An arginine flanked by acidic residues marks this site on a peroxidase from Pseudomonadota, and beyond it lies a surface of alanine, threonine, proline and tyrosine. Every structure and outcome here is computed rather than measured.

Target sequence: MSFLLSSPGTTNLPDVFQKYPKRGIMILHLIDDIMREESPLTDGERELIFTYISGLNSCSFCFHSHVPAATAYGIDESIFGDMKINLDSPKVDKKLQPILIYAKKLTLTPTQVTKADVDAIYAEGWNEQAFFDVVCICCVVNFMNRFVNGVGVDVDPETAHQTGASVLPTIGYSGWAANLEKSLAS

Starting minibinder: NMEEELRKKLIELLKSKIEMLKQLLEALEKIDTSKLPKKERRKVERKIRGLQASARYFIRYNTKKIEELQ

Predicted starting complex, target first:
């Protein structure tokens, strides 16, 4: 169900960004920087964190739309299912375990993060830049989960998957922002 | 029959697309960016990673379409 008065029917995220393109462009550039600029984390690892957090927050749109991005960037499709990631799968790199534990804690109980949680990340060999990037990813995913639910994005899982697949492994966040910029200038 | 012949031709086309995408992945792996200035290297490497992701996506997509046709 859409909560925007101008969108009384089923609402998809592209519809929201077309209506509010200036904010959409800024949001997409922030996500692009966090998810695609140089990092110790691969593009696929960052998408895995995105989908994991989205499942924790029960954000169907964000989970389903980011699965095709994660798989395009090398994450094994078999680890995804039913709004969850199979953390016990040998296809989830062991070094990611403390990152995913940290991400869950920061998402669900942020004031309960401890130095021990962070030390577990460093113990796997991650550097400070990786940890900082994890914090940024957690924040931007939580922002997007709240954004899409807050405006009432309500497409079904198959439509969410197709929306993500049409953008994220093809033109990317930056390509989407560029298309919105062109649309705004017309 | 006609339907079966069309199905076999579509599968052949999809296999050809997959082979072309695999060749693209091999070519992208061979690109040497080490001589580019740092800023330009980052931009080119991002583009290479995006092309690899796109190719992997369409390989999986077309593979699934072949499975559905069989």
């Amino acid at each position: 169900m859409s909560f925007l008065l101008s969108s009384p029917g089923t609402t998809n995220l592209p519809d929201v960004f077309q209506k509010y393109p200036k904010r959409g462009i800024m949001i997409l550039h922030l996500i692009d920087d966090i998810m695609r600029e140089e990092s110790p984390l691969t593009d696929g690892e960052r998408e895995l964190i995105f989908t994991y957090i989205s499942g924790l927050n029960s954000c169907s749109f964000c989970f389903h739309s980011h699965v095709p991005a994660a798989t395009a960037y090398g994450i094994d499709e078999s680890i995804f299912g039913d709004m969850k990631i199979n953390l016990d799968s040998p296809k989830v790199d062991k070094k990611l375990q403390p990152i995913l534990i940290y991400a869950k804690k920061l998402t669900l109980t942020p004031t309960q993060v401890t130095k021990a949680d962070v030390d577990a990340i460093y113990a796997e060999g991650w550097n400070e830049q990786a940890f900082f990037d994890v914090v940024c990813i957690c924040c931007v995913v939580n922002f997007m989960n709240r954004f899409v639910n807050g405006v009432g994005v309500d497409v079904d899982p198959e439509t969410a998957h197709q929306t993500g697949a049409s953008v994220l492994p093809t033109i990317g966040y930056s390509g989407w922002a560029a298309n919105l910029e062109k649309s705004l200038a017309s | 029959n006609m339907e079966e012949e069309l199905r076999k031709k579509l599968i052949e086309l999809l296999k050809s697309k997959i082979e072309m995408l695999k060749q693209l992945l091999e070519a992208l792996e061979k690109i040497d960016t080490s001589k580019l200035p740092k800023k330009e290297r980052r931009k080119v490497e991002r583009k290479i990673r995006g092309l690899q992701a796109s190719a992997r996506y369409f390989i999986r997509y077309n593979t699934k379409k072949i499975e559905e046709l069989q």

The binder docks through its second helix, with arginines reaching the charged region around target Arg36. Each mutant is built from the incumbent, the best design so far, and compared with it. Replacements always refer to the binder.

The first mutant combines p.Gln52Lys and p.Arg60Leu. Gln52 has no lasting target contact, while Arg60 rests against target Thr71 and hydrogen-bonds to its backbone. Predicted affinity rises, and the mutant becomes the incumbent. Lys52 also stays clear of the target, and Leu60 only grazes Thr71. The hydrogen bond seems dispensable, but the contacts do not explain the gain.

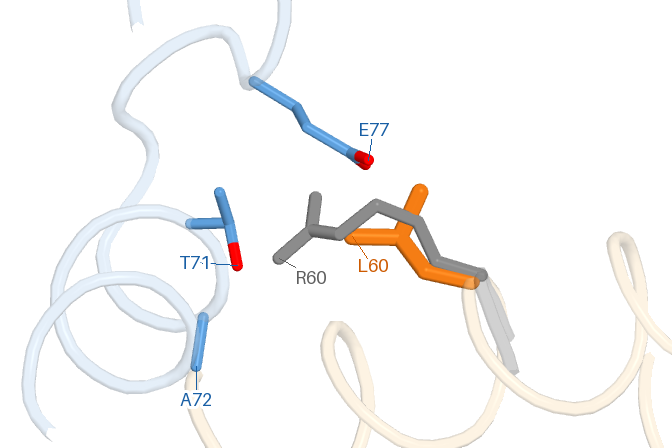
The p.Arg60Leu replacement, with the old side chain gray, the new one orange, and target Thr71, Ala72 and Glu77 blue. Here and below, any dashes link polar atoms that lie close in one sampled model; only those that persist from model to model count as bonds in the text.

Next come p.Arg46Met and p.Lys64Met. Binder Arg46 forms salt bridges with target Asp32 and Glu37 and lies against target Arg36; Lys64 pairs with target Glu77. The mutant underperforms in silico and is dropped. It cannot be placed reliably on the target. Methionine is long but uncharged, so lost charge pairing is a likely cause, at either position or both.

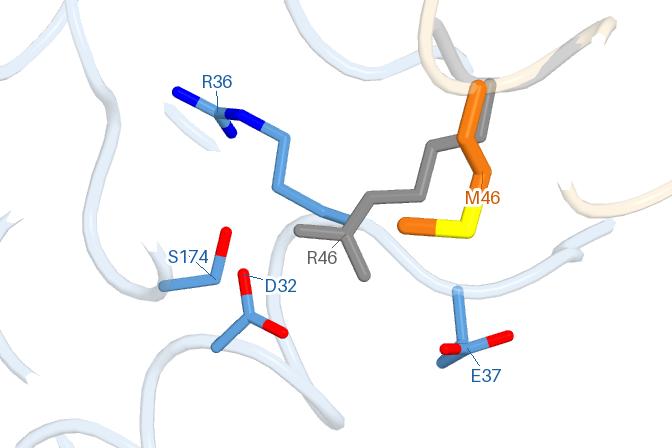
The p.Arg46Met replacement, overlaid on the incumbent's pose near target Asp32, Arg36, Glu37 and Ser174.

Another mutant pairs p.Arg46Lys, at that same bridging arginine, with p.Arg49Leu. Arg49 forms a salt bridge with target Asp43 and hydrogen-bonds to the backbone of target Arg36, close to the target's own Arg46. Predicted affinity falls steeply, and the incumbent stays. No dependable pose emerges. Leucine cannot make the polar contacts of Arg49, and lysine keeps the charge without arginine's broad, forked tip; either deficit could matter.

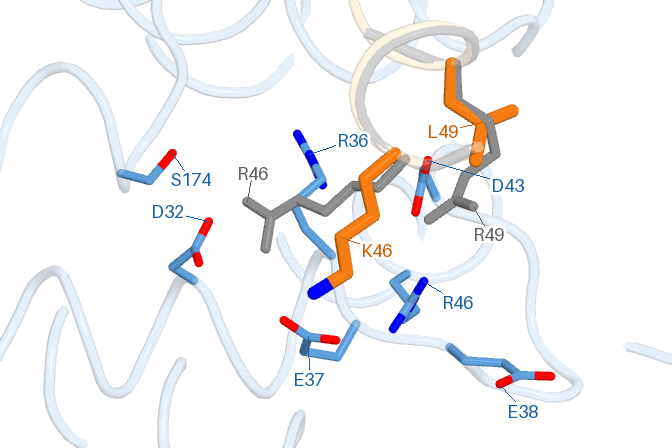
The p.Arg46Lys and p.Arg49Leu replacements on the incumbent's pose, with target Asp32, Arg36, Glu37, Glu38, Asp43 and Arg46.

With p.Ala53Asn and p.Arg56Tyr, the changes move along the helix. Ala53 nestles against target Ala72 and Tyr73, while Arg56 just brushes Ala72. This pair underperforms badly in silico and is discarded. Its docking is uncertain. Asparagine may be too large or polar for alanine's place, or the rigid tyrosine ring may fit poorly.

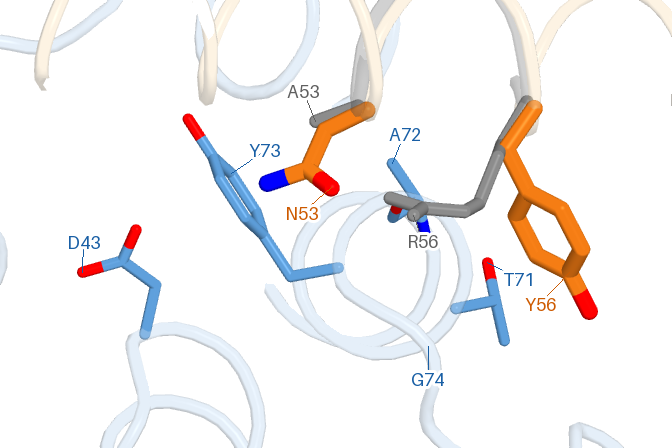
The p.Ala53Asn and p.Arg56Tyr replacements on the incumbent's pose, beside target Asp43 and Thr71 through Gly74.

Now p.Arg49Leu appears with p.Tyr57Asp. Arg49 engages target Arg36 and Asp43, and Tyr57 lies over target Ala165 and Pro169. A large fall in predicted affinity leaves the incumbent in place. The mutant finds no convincing pose. Besides giving up the salt bridge, it would set a carboxylate against nonpolar side chains, where shedding water is probably costly.

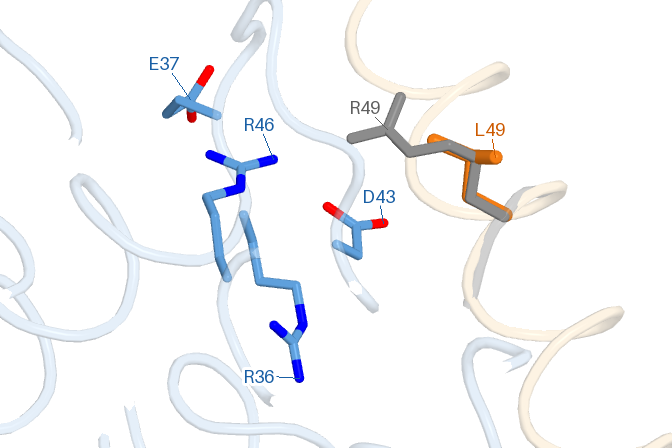
The p.Arg49Leu replacement on the incumbent's pose, among target Arg36, Glu37, Asp43 and Arg46.

The replacements p.Leu10Arg and p.Lys39Glu lie in the first and second helices respectively, where neither old residue consistently meets the target. The mutant outperforms the incumbent in silico, so both are carried forward. The new residues make no regular target contact either. An effect on the binder's own fold or charge balance is possible, but the interface offers no explanation.

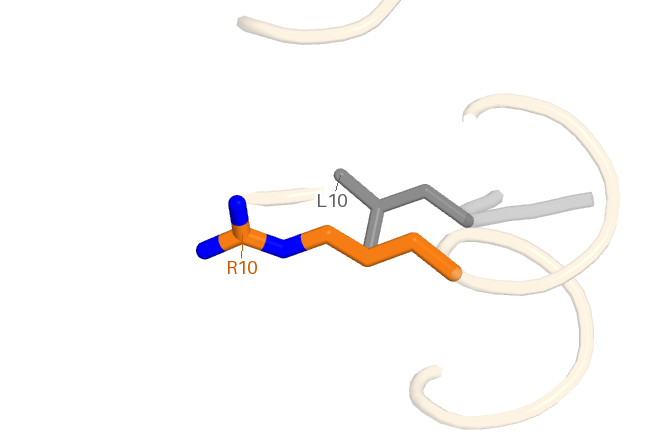
The p.Leu10Arg replacement, with no target residue near enough to draw.

The next mutant carries p.Lys17Leu, p.Leu25Phe and p.Ser54Ala. Lys17 and Leu25 sit in the first helix, off the interface, while Ser54 shares a backbone-to-backbone hydrogen bond with target Pro169. Predicted affinity rises, making this the incumbent. Ala54 keeps that bond, Leu17 and Phe25 remain off the interface, and binder Arg56 now settles against target Gly74. Alanine favors helices more than serine does and may steady this stretch, though no single replacement can take the credit.

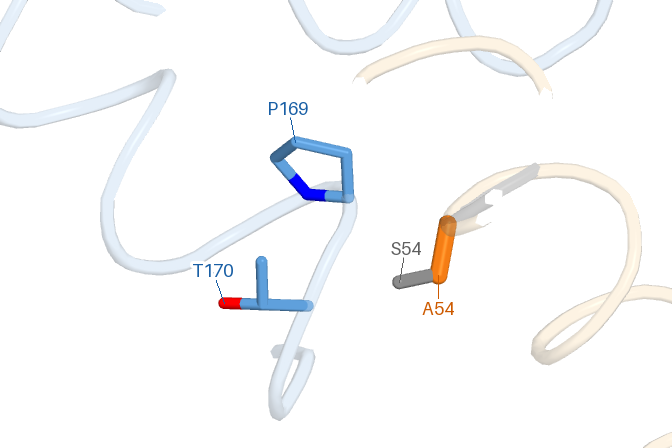
The p.Ser54Ala replacement beside target Pro169 and Thr170.

Consider p.Lys38Pro with p.Tyr61Arg, at second-helix positions that have no persistent partner on the target. Predicted affinity holds about level, and neither is adopted. The new side chains do not engage the target either. Proline often disrupts helices, but its place near the start of this one may make it tolerable.

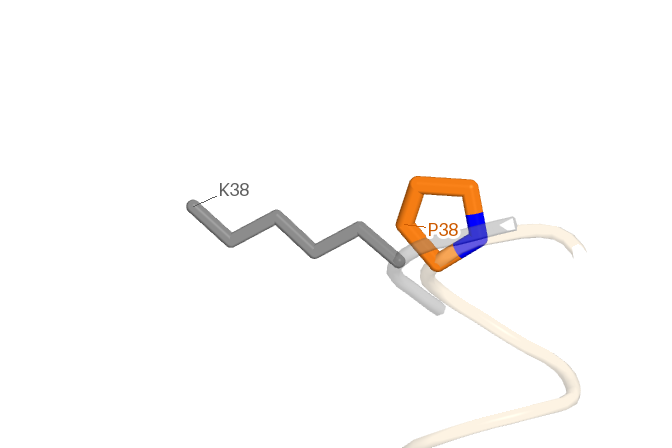
The p.Lys38Pro replacement, with no target residue within drawing range.

In p.Glu4Pro, p.Leu21Asn and p.Arg41Lys, all three old residues lack stable contact with the target. The computed result is essentially unchanged, so the incumbent remains. Pro4 and Asn21 in the first helix and Lys41 in the second are likewise outside the interface, which may be why the changes matter so little.

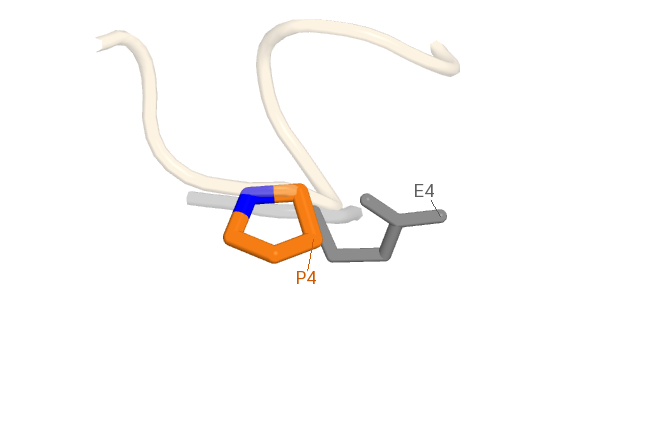
The p.Glu4Pro replacement, too far from the target for any of its residues to appear.

Another mutant joins p.Arg49Gln to p.Leu60Phe. Arg49 holds target Asp43 and the backbone of target Arg36, and Leu60 by now rests on target Thr71. Predicted affinity falls sharply, and the pair is rejected. Gln49 only skims target Asp43 and Tyr73, while Phe60 lies against target Glu77. Binder Arg42 takes up a hydrogen bond to the Arg36 backbone, near the like charge of target Arg46, and Tyr57 gains contact with target Pro68. Losing the Asp43 salt bridge is a plausible cause, consistent with both p.Arg49Leu mutants, although Phe60 may contribute.

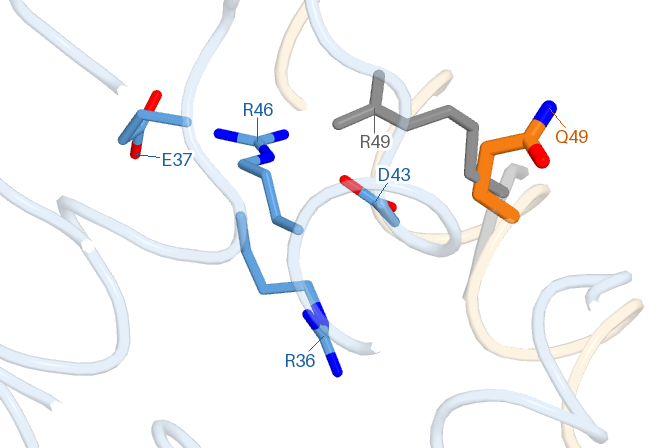
The p.Arg49Gln replacement among target Arg36, Glu37, Asp43 and Arg46.

Next, p.Ala53Tyr, p.Arg56Lys and p.Tyr57Gln arrive together. Ala53 meets target Ala72 and Tyr73, and Tyr57 covers target Ala165 and Pro169. Arg56 now lies along target Ala72 and Gly74, hydrogen-bonding to the Ala72 backbone. In silico, the mutant underperforms by a wide margin and is set aside. Its placement is unresolved. Crowding at position 53, lysine's shorter reach and the missing ring at 57 are all possible causes.

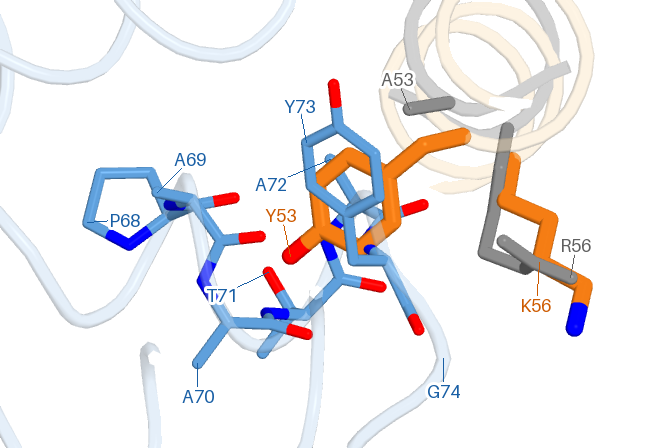
The p.Ala53Tyr and p.Arg56Lys replacements on the incumbent's pose, along target Pro68 through Gly74.

The pair p.Arg56Gln and p.Phe58Leu alters the arginine on target Ala72 and Gly74 and the ring that leans on target Thr170. Predicted affinity falls far below that of the incumbent, which stays. Gln56 still touches Ala72 but loses the hydrogen bond and the Gly74 contact, and Leu58 has no regular target partner. Both new side chains may be too short for these roles.

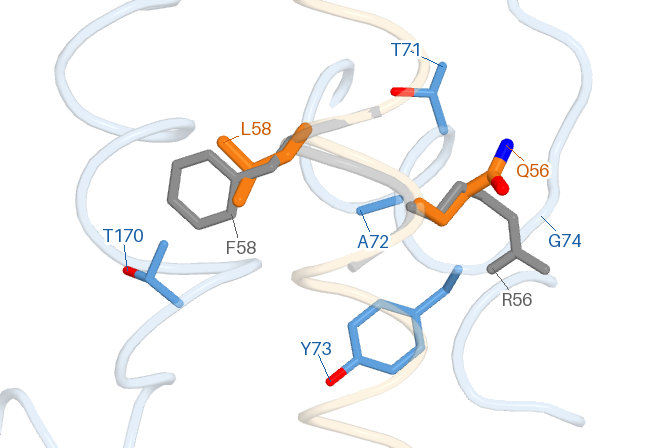
The p.Arg56Gln and p.Phe58Leu replacements, with target Thr71 through Gly74 and Thr170.

Now take p.Ala53Ser, p.Tyr57Phe and p.Leu60Lys. Ala53 contacts target Ala72 and Tyr73, Tyr57 target Ala165 and Pro169, and Leu60 target Thr71. The mutant heavily underperforms in silico and is not kept. No trustworthy pose is found. Adding a hydroxyl at 53 or removing one at 57 may matter more than it appears, or the charged lysine may pack less well than leucine.

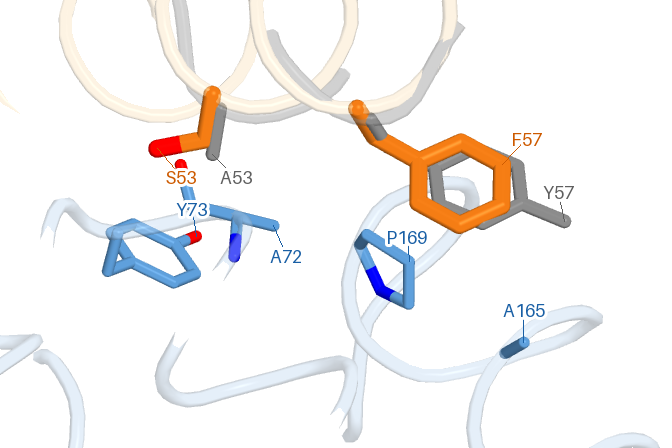
The p.Tyr57Phe and p.Ala53Ser replacements on the incumbent's pose, with target Ala72, Tyr73, Ala165 and Pro169.

With p.Ala53Trp and p.Tyr57Ile, the methyl against target Ala72 and Tyr73 changes along with the ring over target Ala165 and Pro169. The fall in predicted affinity is large, and the incumbent stands. The complex cannot be modelled with confidence. Tryptophan probably overfills alanine's space, and branched isoleucine may substitute poorly for a flat ring.

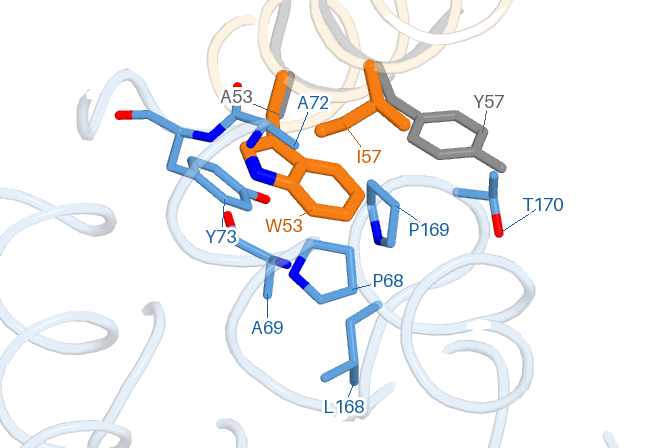
The p.Ala53Trp and p.Tyr57Ile replacements on the incumbent's pose, near target Pro68, Ala72, Tyr73, Leu168 and Pro169.

A further mutant combines p.Arg46Ser, p.Arg56His and p.Tyr57Lys. Binder Arg46 bridges target Asp32 and Glu37, Arg56 bonds to the backbone of target Ala72, and Tyr57 rests on target Ala165 and Pro169. Predicted affinity falls greatly, and none is retained. Again there is no reliable pose. Serine and histidine probably lack arginine's reach and charge, while lysine would bring charge to a nonpolar patch.

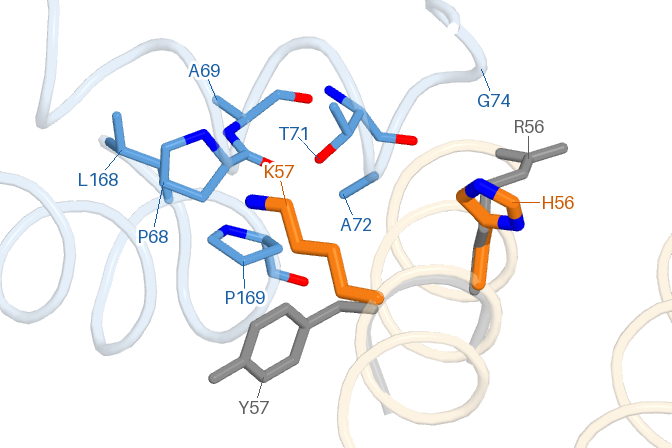
The p.Arg56His and p.Tyr57Lys replacements on the incumbent's pose, near target Pro68, Thr71, Ala72, Gly74, Leu168 and Pro169.

The best design overall carries p.Leu10Arg, p.Lys17Leu, p.Leu25Phe, p.Lys39Glu, p.Gln52Lys, p.Ser54Ala and p.Arg60Leu. It far outperforms the starting design in silico, and its interface is predicted with confidence.

Final sequence: NMEEELRKKRIELLKSLIEMLKQLFEALEKIDTSKLPKEERRKVERKIRGLKAAARYFILYNTKKIEELQ

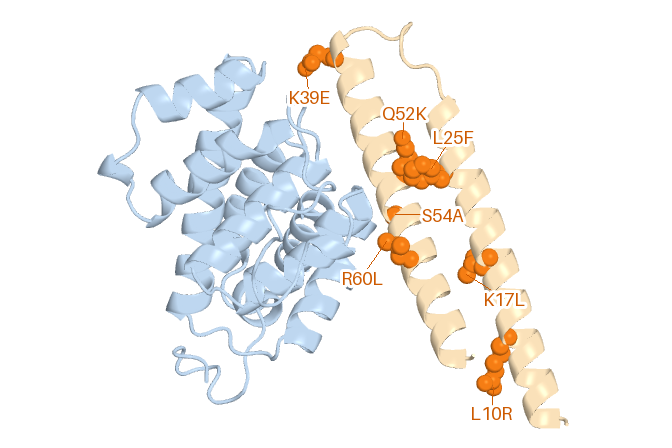
The final complex, with the target pale blue, the binder pale orange and the changed side chains as orange spheres.

Against this target, the predictions favor a helix that joins charge pairing to close packing. Arginines suit binder positions 46 and 49, the former reaching target Asp32 and Glu37, the latter target Asp43 and the Arg36 backbone. Further along, they favor a small alanine at 53 against target Ala72 and Tyr73, arginine at 56 for the Ala72 backbone, tyrosine at 57 over target Ala165 and Pro169, and phenylalanine at 58 on target Thr170. Binder Ala54, Leu60 and Lys64 complete the interface at target Pro169, Thr71 and Glu77 respectively.

Because every mutant combines replacements, each of these preferences is an inference. The predictions argue against shortening or neutralizing the arginines at 46, 49 and 56, enlarging Ala53, or exchanging the rings at 57 and 58. They favor keeping that core intact while varying its margins and the positions that do not touch the target.